# Designing a minibinder against an HxlR-type helix-turn-helix protein

The starting design is a helical minibinder of 75 residues that sets its third and fourth helices against an HTH hxlR-type domain-containing protein from Exiguobacterium. The target sequence may represent just one domain of that protein.

Target: MSKFSIPVEAALKVIGGKWKVVILCHLFKDKYRTSELKRLMPNVSQKMLVQQLRELEQDGVIRRVIYHQAPPKVEYELTDYGRSLKSTMDVLCDWGEQHLQNEHLKNSC

Starting design: SNPEKKMEEIKEELRAEGADDVVDIAENMDDLFNAMTAAALVQVGAGVPKEKILRHLTLLYEYFEAREKLRKENQ

Modelled complex:
């Protein structure tokens, strides 16, 4: 009978899955074009990256910024809603760093 | 040690720390990544101190690790 609370399930629909968390970690550092994100994430396909960015934009987490120049430049950046996730993302990143250090120590003599 | 006992010890520790939402996640999700993300979302939103959240994420990781070991033994 028990379920996760509805707010948790809704949040997981927005940021669940490894690619969205990775995209957001990069966007907390700077604004990026799609090609720059692909370079930072070489294991994701171009098609998947574009789809993930579209979903994050549709959910209001990121936005496209268009610079009207020749040629046009398009970057992604966090919205205010997306920036509200910083505390959660910092915790996940810090845990991951500590976990990698612990695995290294276990494997060292 | 016995993975079933390890899982129960982890649940008891999380309840004793008032982390009832993390206990529910530990029982209900097989996807470790999504479970850890959900736990972080809930506890950050509840204002839990970062050091405690990190400890709870470690316990959640160990819970799912023990659960995976139990599944392999029960094939």
């Amino acid at each position: 009978m028990s379920k996760f609370s509805i707010p948790v399930e809704a949040a997981l629909k927005v940021i669940g899955g490894k690619w969205k968390v990775v995209i957001l970690c990069h966007l907390f550092k700077d604004k990026y074009r799609t090609s720059e994100l692909k370079r930072l994430m070489p294991n994701v396909s171009q098609k998947m990256l574009v789809q993930q960015l579209r979903e994050l934009e549709q959910d209001g987490v990121i936005r496209r910024v268009i610079y009207h120049q020749a040629p046009p430049k398009v970057e992604y950046e966090l919205t205010d809603y997306g920036r509200s996730l910083k505390s959660t993302m910092d915790v996940l990143c810090d845990w991951g760093e500590q976990h990698l250090q612990n695995e290294h120590l276990k494997n060292s003599c | 040690s016995n993975p079933e006992k390890k899982m129960e010890e982890i649940k008891e520790e999380l309840r004793a720390e008032g982390a009832d939402d993390v206990v529910d996640i530990a029982e209900n999700m097989d996807d470790l990544f999504n479970a850890m993300t959900a736990a972080a979302l809930v506890q950050v939103g509840a204002g839990v101190p970062k050091e405690k959240i990190l400890r709870h994420l470690t316990l959640l990781y160990e819970y799912f690790e023990a659960r995976e070991k139990l599944r392999k033994e029960n094939q």

The binder's helix 3 lies across the target's Ala11, Leu12, Ile15, Gly17, Ser87, Thr88 and Leu92. Its helix 4 follows the target's Val91, Asp94, Trp95 and His99, while binder residues Ile25 and Met29 rest on the target's Phe4. All structures here are computed, and every effect on binding is predicted from them, not measured.

Each round applies a set of swaps to the best design so far and is judged against it. Swapped residues always belong to the binder.

Round 1. Thr37 goes to Ile and Leu54 to Gln. Thr37, in helix 3, touches the target's Leu12, Ile15 and Leu92, and Leu54, in helix 4, lies against the target's Val91, Asp94 and Trp95. The modelled interface improves, and both swaps are carried forward. Ile37 keeps Leu12 and Ile15 and trades Leu92 for the target's Gly16 and Val21. Gln54 stays on Trp95 and forms hydrogen bonds to the target backbone at Val91 and Trp95. Isoleucine probably suits its greasy surroundings better than threonine, while glutamine adds polar anchoring, but their contributions cannot be separated.

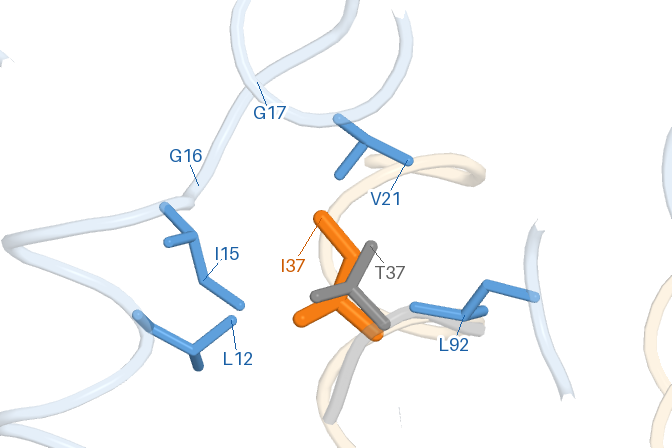
Thr37 to Ile near the target's Leu12, Ile15, Gly16 and Val21, with the old side chain gray, the new one orange and target residues blue. The close-ups each come from a single predicted structure, whose polar contacts are dashed; the text goes by what most predictions agree on, which may be fewer bonds.

Round 2. Leu41 becomes Ile and Tyr61 becomes Phe. Leu41, in helix 3, now sits on the target's Val8, Ala11 and Thr88, while Tyr61, in helix 4, meets the target's Trp95 and His99. The modelled interface is essentially unchanged, and neither swap is kept. Ile41 lets go of Thr88, and Phe61 makes the same packing contacts as tyrosine. Unless the effects cancel, neither the Thr88 contact nor the tyrosine hydroxyl matters much here.

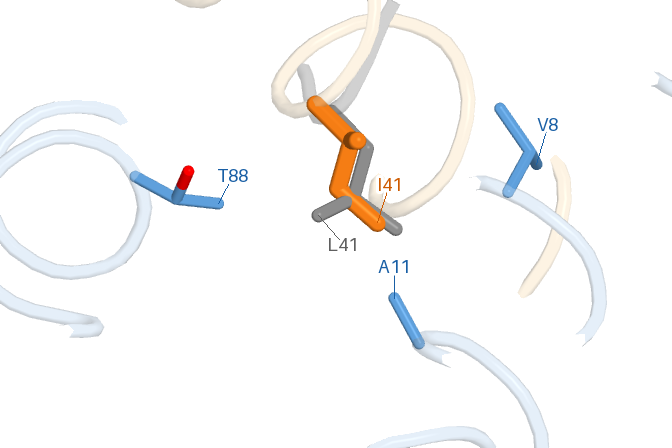
Leu41 to Ile beside the target's Val8, Ala11 and Thr88.

Round 3. The swaps are Gln54 to Met and Leu57 to Phe. Both helix 4 residues touch the target's Trp95, and Gln54 also supplies the backbone hydrogen bonds. Together they make the modelled interface deteriorate, so the round 1 design stays. Met54 rests on the target's Asp94 and Trp95 without those bonds, and Phe57 spreads over Val91, Leu92 and Trp95. Elsewhere, the binder's Ile25 and Met29 come off the target's Phe4. The missing bonds may be the cost, or the larger ring may tilt the binder.

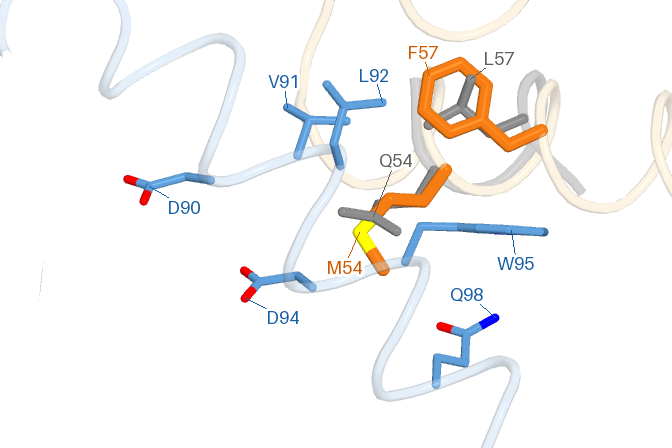
Gln54 to Met and Leu57 to Phe around the target's Val91, Leu92, Asp94 and Trp95.

Round 4. In helix 3, Ala38 changes to Val and Val44 to Leu. Ala38 only grazes the target's Val8 and Leu12, and Val44 rests on the target's Ser87. The modelled interface deteriorates, and the pair is dropped. Val38 now sits firmly against Val8 and Leu12, and Leu44 adds the target's Thr88 and Val91, but the binder's Leu41 loses the target's Ala11. Extra bulk may prop the helix away from the surface despite the new contacts.

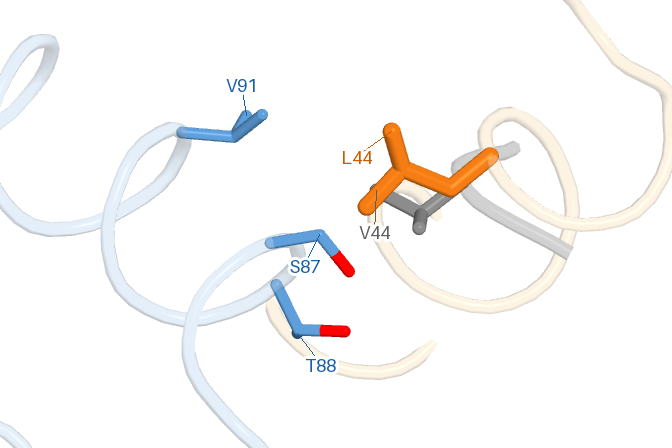
Val44 to Leu near the target's Ser87, Thr88 and Val91.

Round 5. Ala40 to Glu is paired with Lys50 to Leu. Ala40, in helix 3, fits against the target's Leu92. Lys50, in helix 4, lies along the target's Val91 and forms a salt bridge with Asp94. The result is a sharp deterioration of the modelled interface, and both swaps are discarded. Glu40 meets the target's Thr88 and Val91 instead of Leu92, Leu50 keeps only Val91, and binder positions 37, 41 and 44 each lose a partner. Placing a charge among mostly nonpolar residues and removing the salt bridge are both plausible causes.

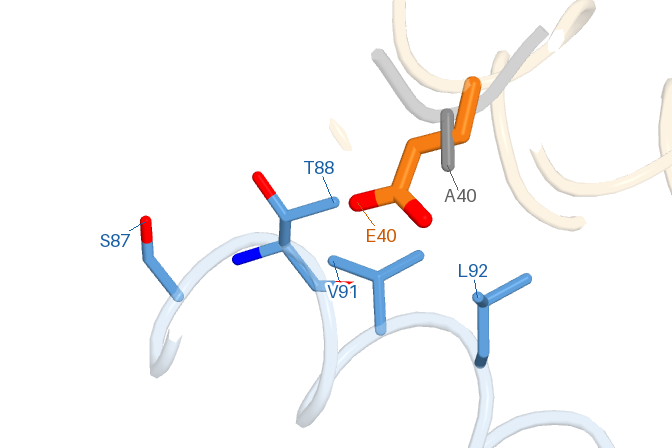
Ala40 to Glu among the target's Ser87, Thr88, Val91 and Leu92.

Round 6. Leu41 goes to Thr and Leu57 to Ile. The first contacts the target's Val8, Ala11 and Thr88, and the second its Trp95. This time the modelled interface improves, and the variant becomes the best design so far. Thr41 holds Val8 and Ala11 but releases Thr88, and Ile57 remains on Trp95. No new partner explains the gain. A smaller residue at 41 may let helix 3 settle more comfortably, although either swap could be responsible.

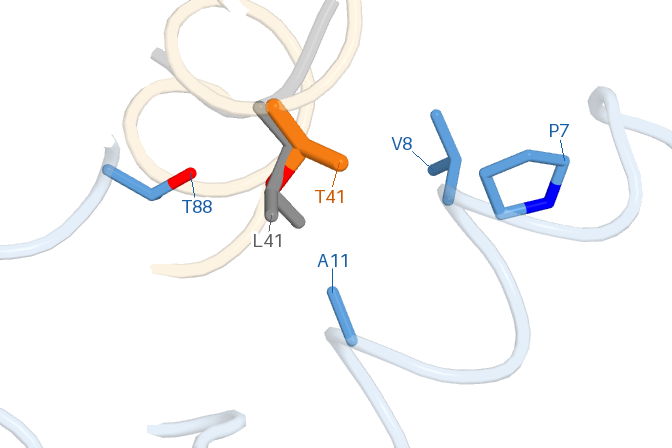
Leu41 to Thr with the target's Pro7, Val8, Ala11 and Thr88.

Round 7. Ile37 becomes Val and Val44 becomes Glu. Ile37 covers the target's Leu12, Ile15, Gly16 and Val21, and Val44 touches its Ser87. The modelled interface deteriorates, leaving the round 6 design in place. Val37 picks up the target's Ala11 but no longer reaches Gly16 or Val21, while Glu44 gains a hydrogen bond to Ser87. The shorter side chain probably underfills the hydrophobic patch, and a bond to serine may not repay the cost of stripping water from a carboxylate.

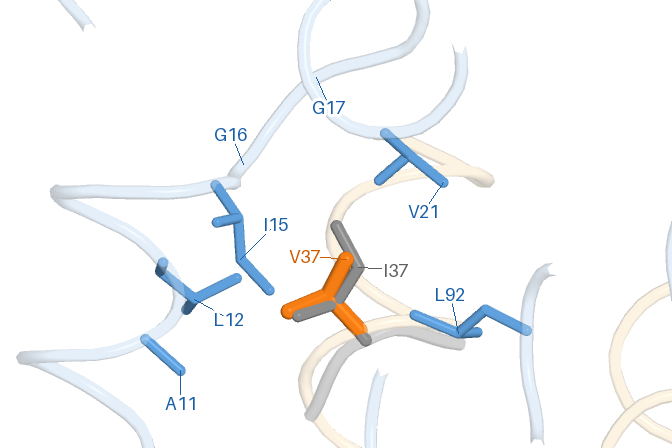
Ile37 to Val near the target's Ala11, Leu12, Ile15, Gly16 and Val21.

Round 8. Met36 changes to Ser and Val42 to Met, both in helix 3. Met36 leans on the target's Trp95, whereas Val42 just brushes its Val8. The modelled interface deteriorates badly, and neither swap survives. Ser36 loses Trp95 and only skims the target's Leu92. Met42 reaches the target's Phe4, while the binder's Met29 loses hold of it. Uncovering part of the tryptophan is a likely cost, and the two methionines may also compete for Phe4.

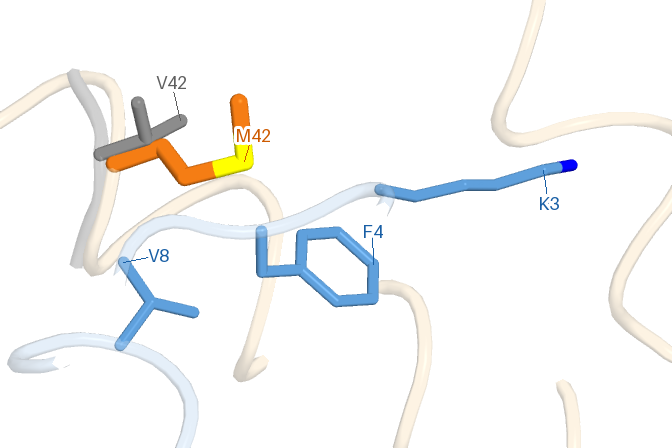
Val42 to Met beside the target's Lys3, Phe4 and Val8.

Round 9. The swaps are Ala40 to Leu and Tyr61 to Arg. Ala40 sits against the target's Leu92, and Tyr61 contacts its Trp95 and His99, with a hydrogen bond to the histidine in this design. The modelled interface deteriorates severely, and the variant is set aside. It has no reliable predicted placement on the target, so new contacts cannot be read. Leucine may be too large for the space at 40, and arginine may replace the aromatic ring poorly.

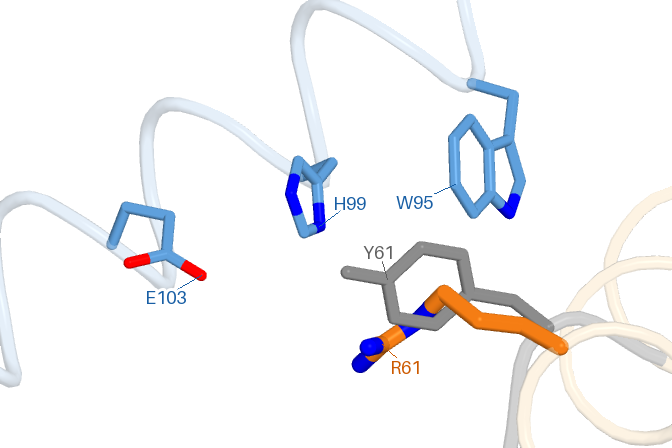
Tyr61 to Arg with the target's Trp95, His99 and Glu103.

Round 10. Asn34 goes to Ile, Lys50 to Tyr, Gln54 to Val and Thr58 to Tyr. On the target, Asn34 touches Leu12 and hydrogen-bonds to the Gly17 backbone, Lys50 pairs with Asp94, Gln54 bonds to the Val91 backbone, and Thr58 bonds to Trp95. A large deterioration of the modelled interface follows, and nothing is kept. The binder no longer docks in a trustworthy way. Replacing these polar anchors together probably removes much of what fixes its orientation.

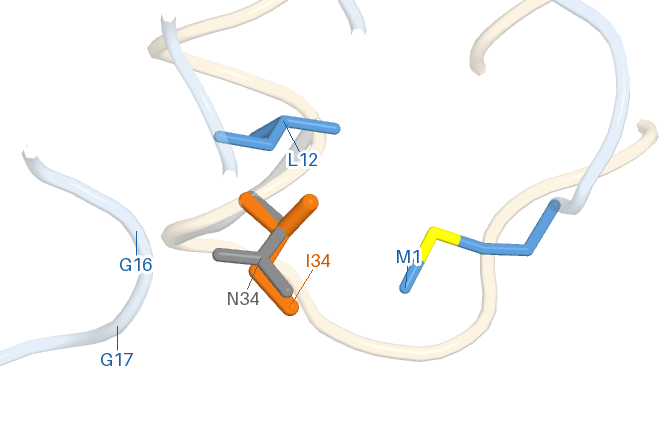
Asn34 to Ile, laid onto the earlier design's pose, near the target's Leu12, Gly16 and Gly17.

Round 11. Val44 to His comes with Tyr61 to Val. Val44 rests on the target's Ser87, and Tyr61 on its Trp95 and His99. The modelled interface deteriorates steeply, so the round 6 design remains the best so far. His44 adds a hydrogen bond to Ser87, while Val61 keeps Trp95 but loses His99. Since phenylalanine is tolerated at 61 in round 2, losing the ring is a reasonable suspect, though histidine's bulk at 44 may contribute.

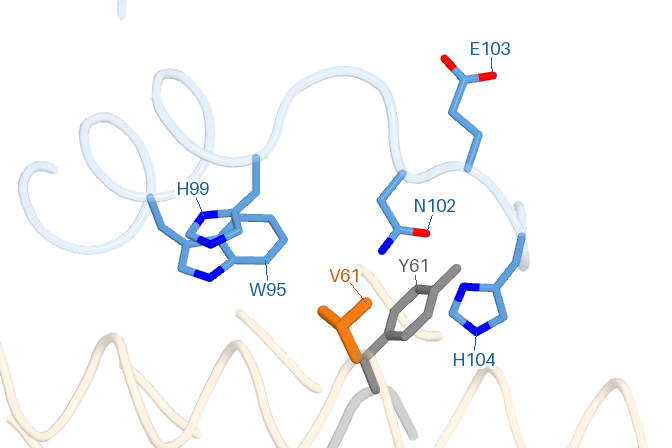
Tyr61 to Val near the target's Trp95, His99 and Glu103.

Round 12. Ile37 becomes Leu, Ala40 becomes Gly, Lys50 becomes Asn and Thr58 becomes Ile. The old residues respectively fill the target's Leu12 and Ile15 patch, touch Leu92, pair with Asp94 and bond to Trp95. Here the modelled interface deteriorates drastically, and the set is rejected. No dependable bound arrangement emerges. Glycine tends to loosen a helix, asparagine cannot form the salt bridge, and isoleucine lacks threonine's hydroxyl, so several explanations remain open.

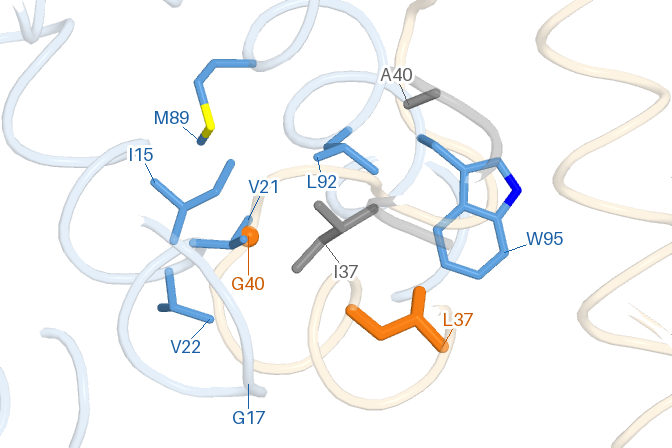
Ile37 to Leu and Ala40 to Gly, laid onto the earlier design's pose, with the target's Ile15, Val21, Leu92 and Trp95.

Round 13. The swaps are Ala40 to Asn, Val42 to Thr, Ile53 to Asn and Tyr61 to Asp. On the target, Ala40 meets Leu92, Val42 grazes Val8, Ile53 lies on Val91, and Tyr61 contacts Trp95 and His99. The modelled interface deteriorates heavily, and none is retained. The binder's position on the target becomes uncertain. Every replacement is more polar, which probably suits this largely hydrophobic surface poorly.

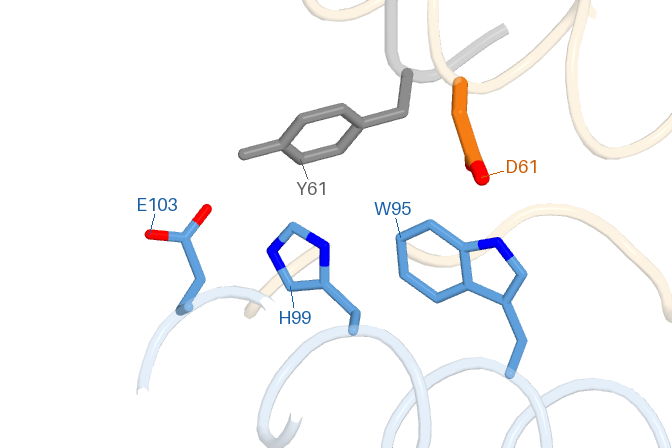
Tyr61 to Asp, laid onto the earlier design's pose, near the target's Trp95, His99 and Glu103.

Round 14. Asn2 goes to Pro, Asn28 to Gln, Phe33 to Ser and Ile57 back to Leu. Asn2, in helix 1, has no lasting target contact, and Asn28, in helix 2, skims the target's Met1 and Phe4. Phe33, in helix 3, lies on the target's Lys18, and Ile57 on its Trp95. The modelled interface improves, and all four swaps enter the best design so far. Gln28 now rests against Phe4, Ser33 only brushes Gly17 and Lys18, Leu57 keeps Trp95, and Pro2 stays clear of the target. Glutamine's longer reach may help, and the phenylalanine seems dispensable, but no single swap can take the credit.

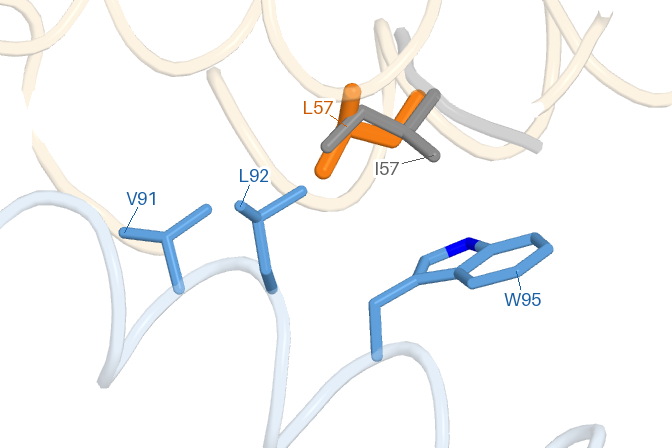
Ile57 to Leu beside the target's Val91, Leu92 and Trp95.

Round 15. Gln28 and Asn34 both change to Tyr. Gln28 contacts the target's Phe4, while Asn34 touches its Leu12 and bonds to the Gly17 backbone. With these swaps the modelled interface deteriorates, and both are dropped. Tyr28 still meets Phe4. Tyr34 keeps Leu12 and the Gly17 bond and spreads over the target's Gly16 and Gly17, while the binder's Ile37 shifts from Gly16 to Ala11. The ring may crowd Ile37, though the contacts give no clear explanation.

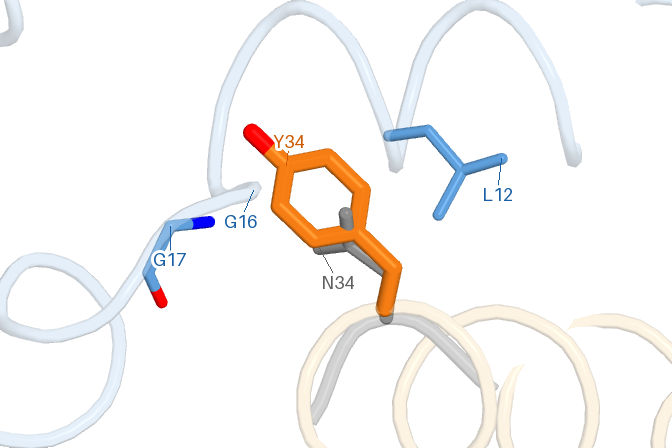
Asn34 to Tyr with the target's Leu12, Gly16 and Gly17.

Round 16. Ala40 becomes Phe and Val42 becomes Tyr. Ala40 nestles against the target's Leu92, and Val42 makes slight contact with its Val8. The modelled interface deteriorates greatly, and the round 14 design stays. The variant cannot be placed on the target with any confidence. Large rings probably do not fit where helix 3 approaches the target so closely, particularly at 40.

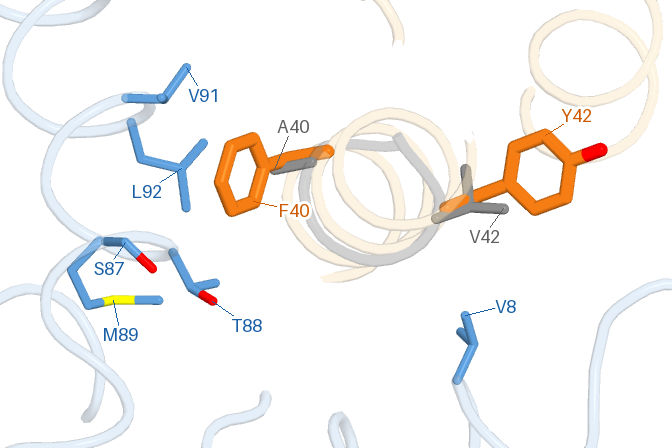
Ala40 to Phe and Val42 to Tyr near the target's Val8, Thr88, Val91 and Leu92.

Round 17. Met36 goes to Val and Thr41 to Ile. Met36 lies on the target's Trp95, and Thr41 on its Val8 and Ala11. The outcome is a deterioration of the modelled interface, so neither is adopted. Val36 still touches Trp95, but Ile41 loses Val8. The binder's Gln54 also loses its bond to the target's Val91 backbone, and the binder's Glu65 comes near the like-charged Glu103 of the target. These distant changes suggest that the whole binder shifts slightly.

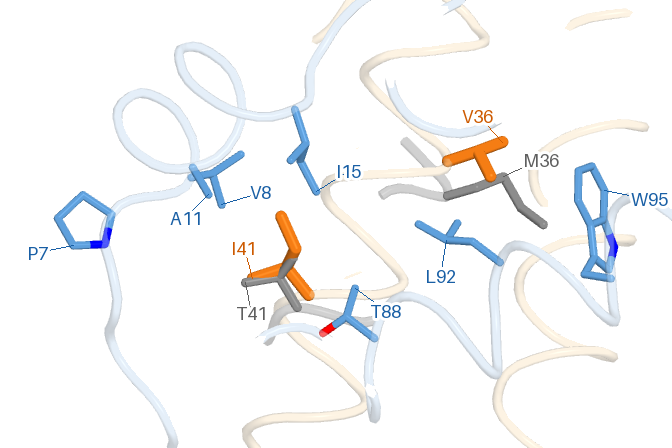
Thr41 to Ile and Met36 to Val with the target's Val8, Ala11, Leu92 and Trp95.

Round 18. The swaps are Ser33 to Asp, Asn34 to Ile, Ile53 to Val and Gln54 to Val. On the target, Ser33 brushes Gly17 and Lys18, Asn34 bonds to the Gly17 backbone, Ile53 lies on Val91, and Gln54 bonds to the Val91 backbone and touches Trp95. The modelled interface deteriorates sharply, and the swaps are discarded. No convincing docked structure is found. As in round 10, positions 34 and 54 both lose their hydrogen-bonding side chains, which makes that shared change a likely but unproven cause.

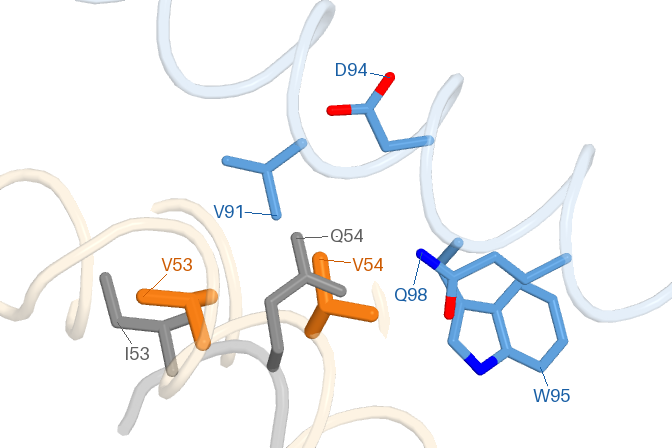
Gln54 to Val and Ile53 to Val beside the target's Val91, Asp94, Trp95 and Gln98.

The round 14 design is the best overall, with a confidently modelled interface that is far better than the starting one. Its net swaps are Asn2 to Pro, Asn28 to Gln, Phe33 to Ser, Thr37 to Ile, Leu41 to Thr and Leu54 to Gln.

Final design: SPPEKKMEEIKEELRAEGADDVVDIAEQMDDLSNAMIAAATVQVGAGVPKEKIQRHLTLLYEYFEAREKLRKENQ

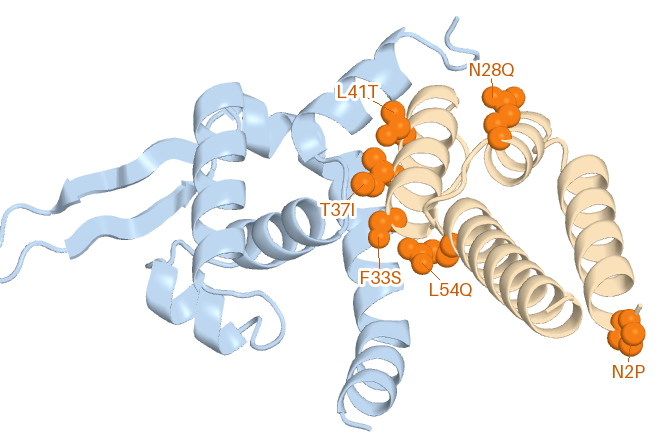
The whole final complex, with the target pale blue, the binder pale orange and side chains that differ from the start as orange spheres.

Because swaps always come in groups, preferences at single positions are inferences. Along the binder's helix 3, the predictions favor close packing with modest side chains: Ile37 in the target's Leu12, Ile15 and Val21 patch, Ala40 against Leu92, Thr41 on Val8 and Ala11, and Val44 on Ser87. Around the target's Val91 and Trp95, they favor hydrophobic cover from the binder's Met36, Ile53, Leu57 and an aromatic ring at 61. The binder's Ile25, Gln28 and Met29 cover the target's Phe4.

The predictions also favor keeping the polar anchors: binder Asn34 to the target's Gly17 backbone, Lys50 to Asp94, Gln54 to the Val91 backbone and Thr58 to Trp95. They argue against replacing Ala40, adding bulk at binder positions 38, 42 and 44, shortening 36 or 37, and stripping several polar anchors at once.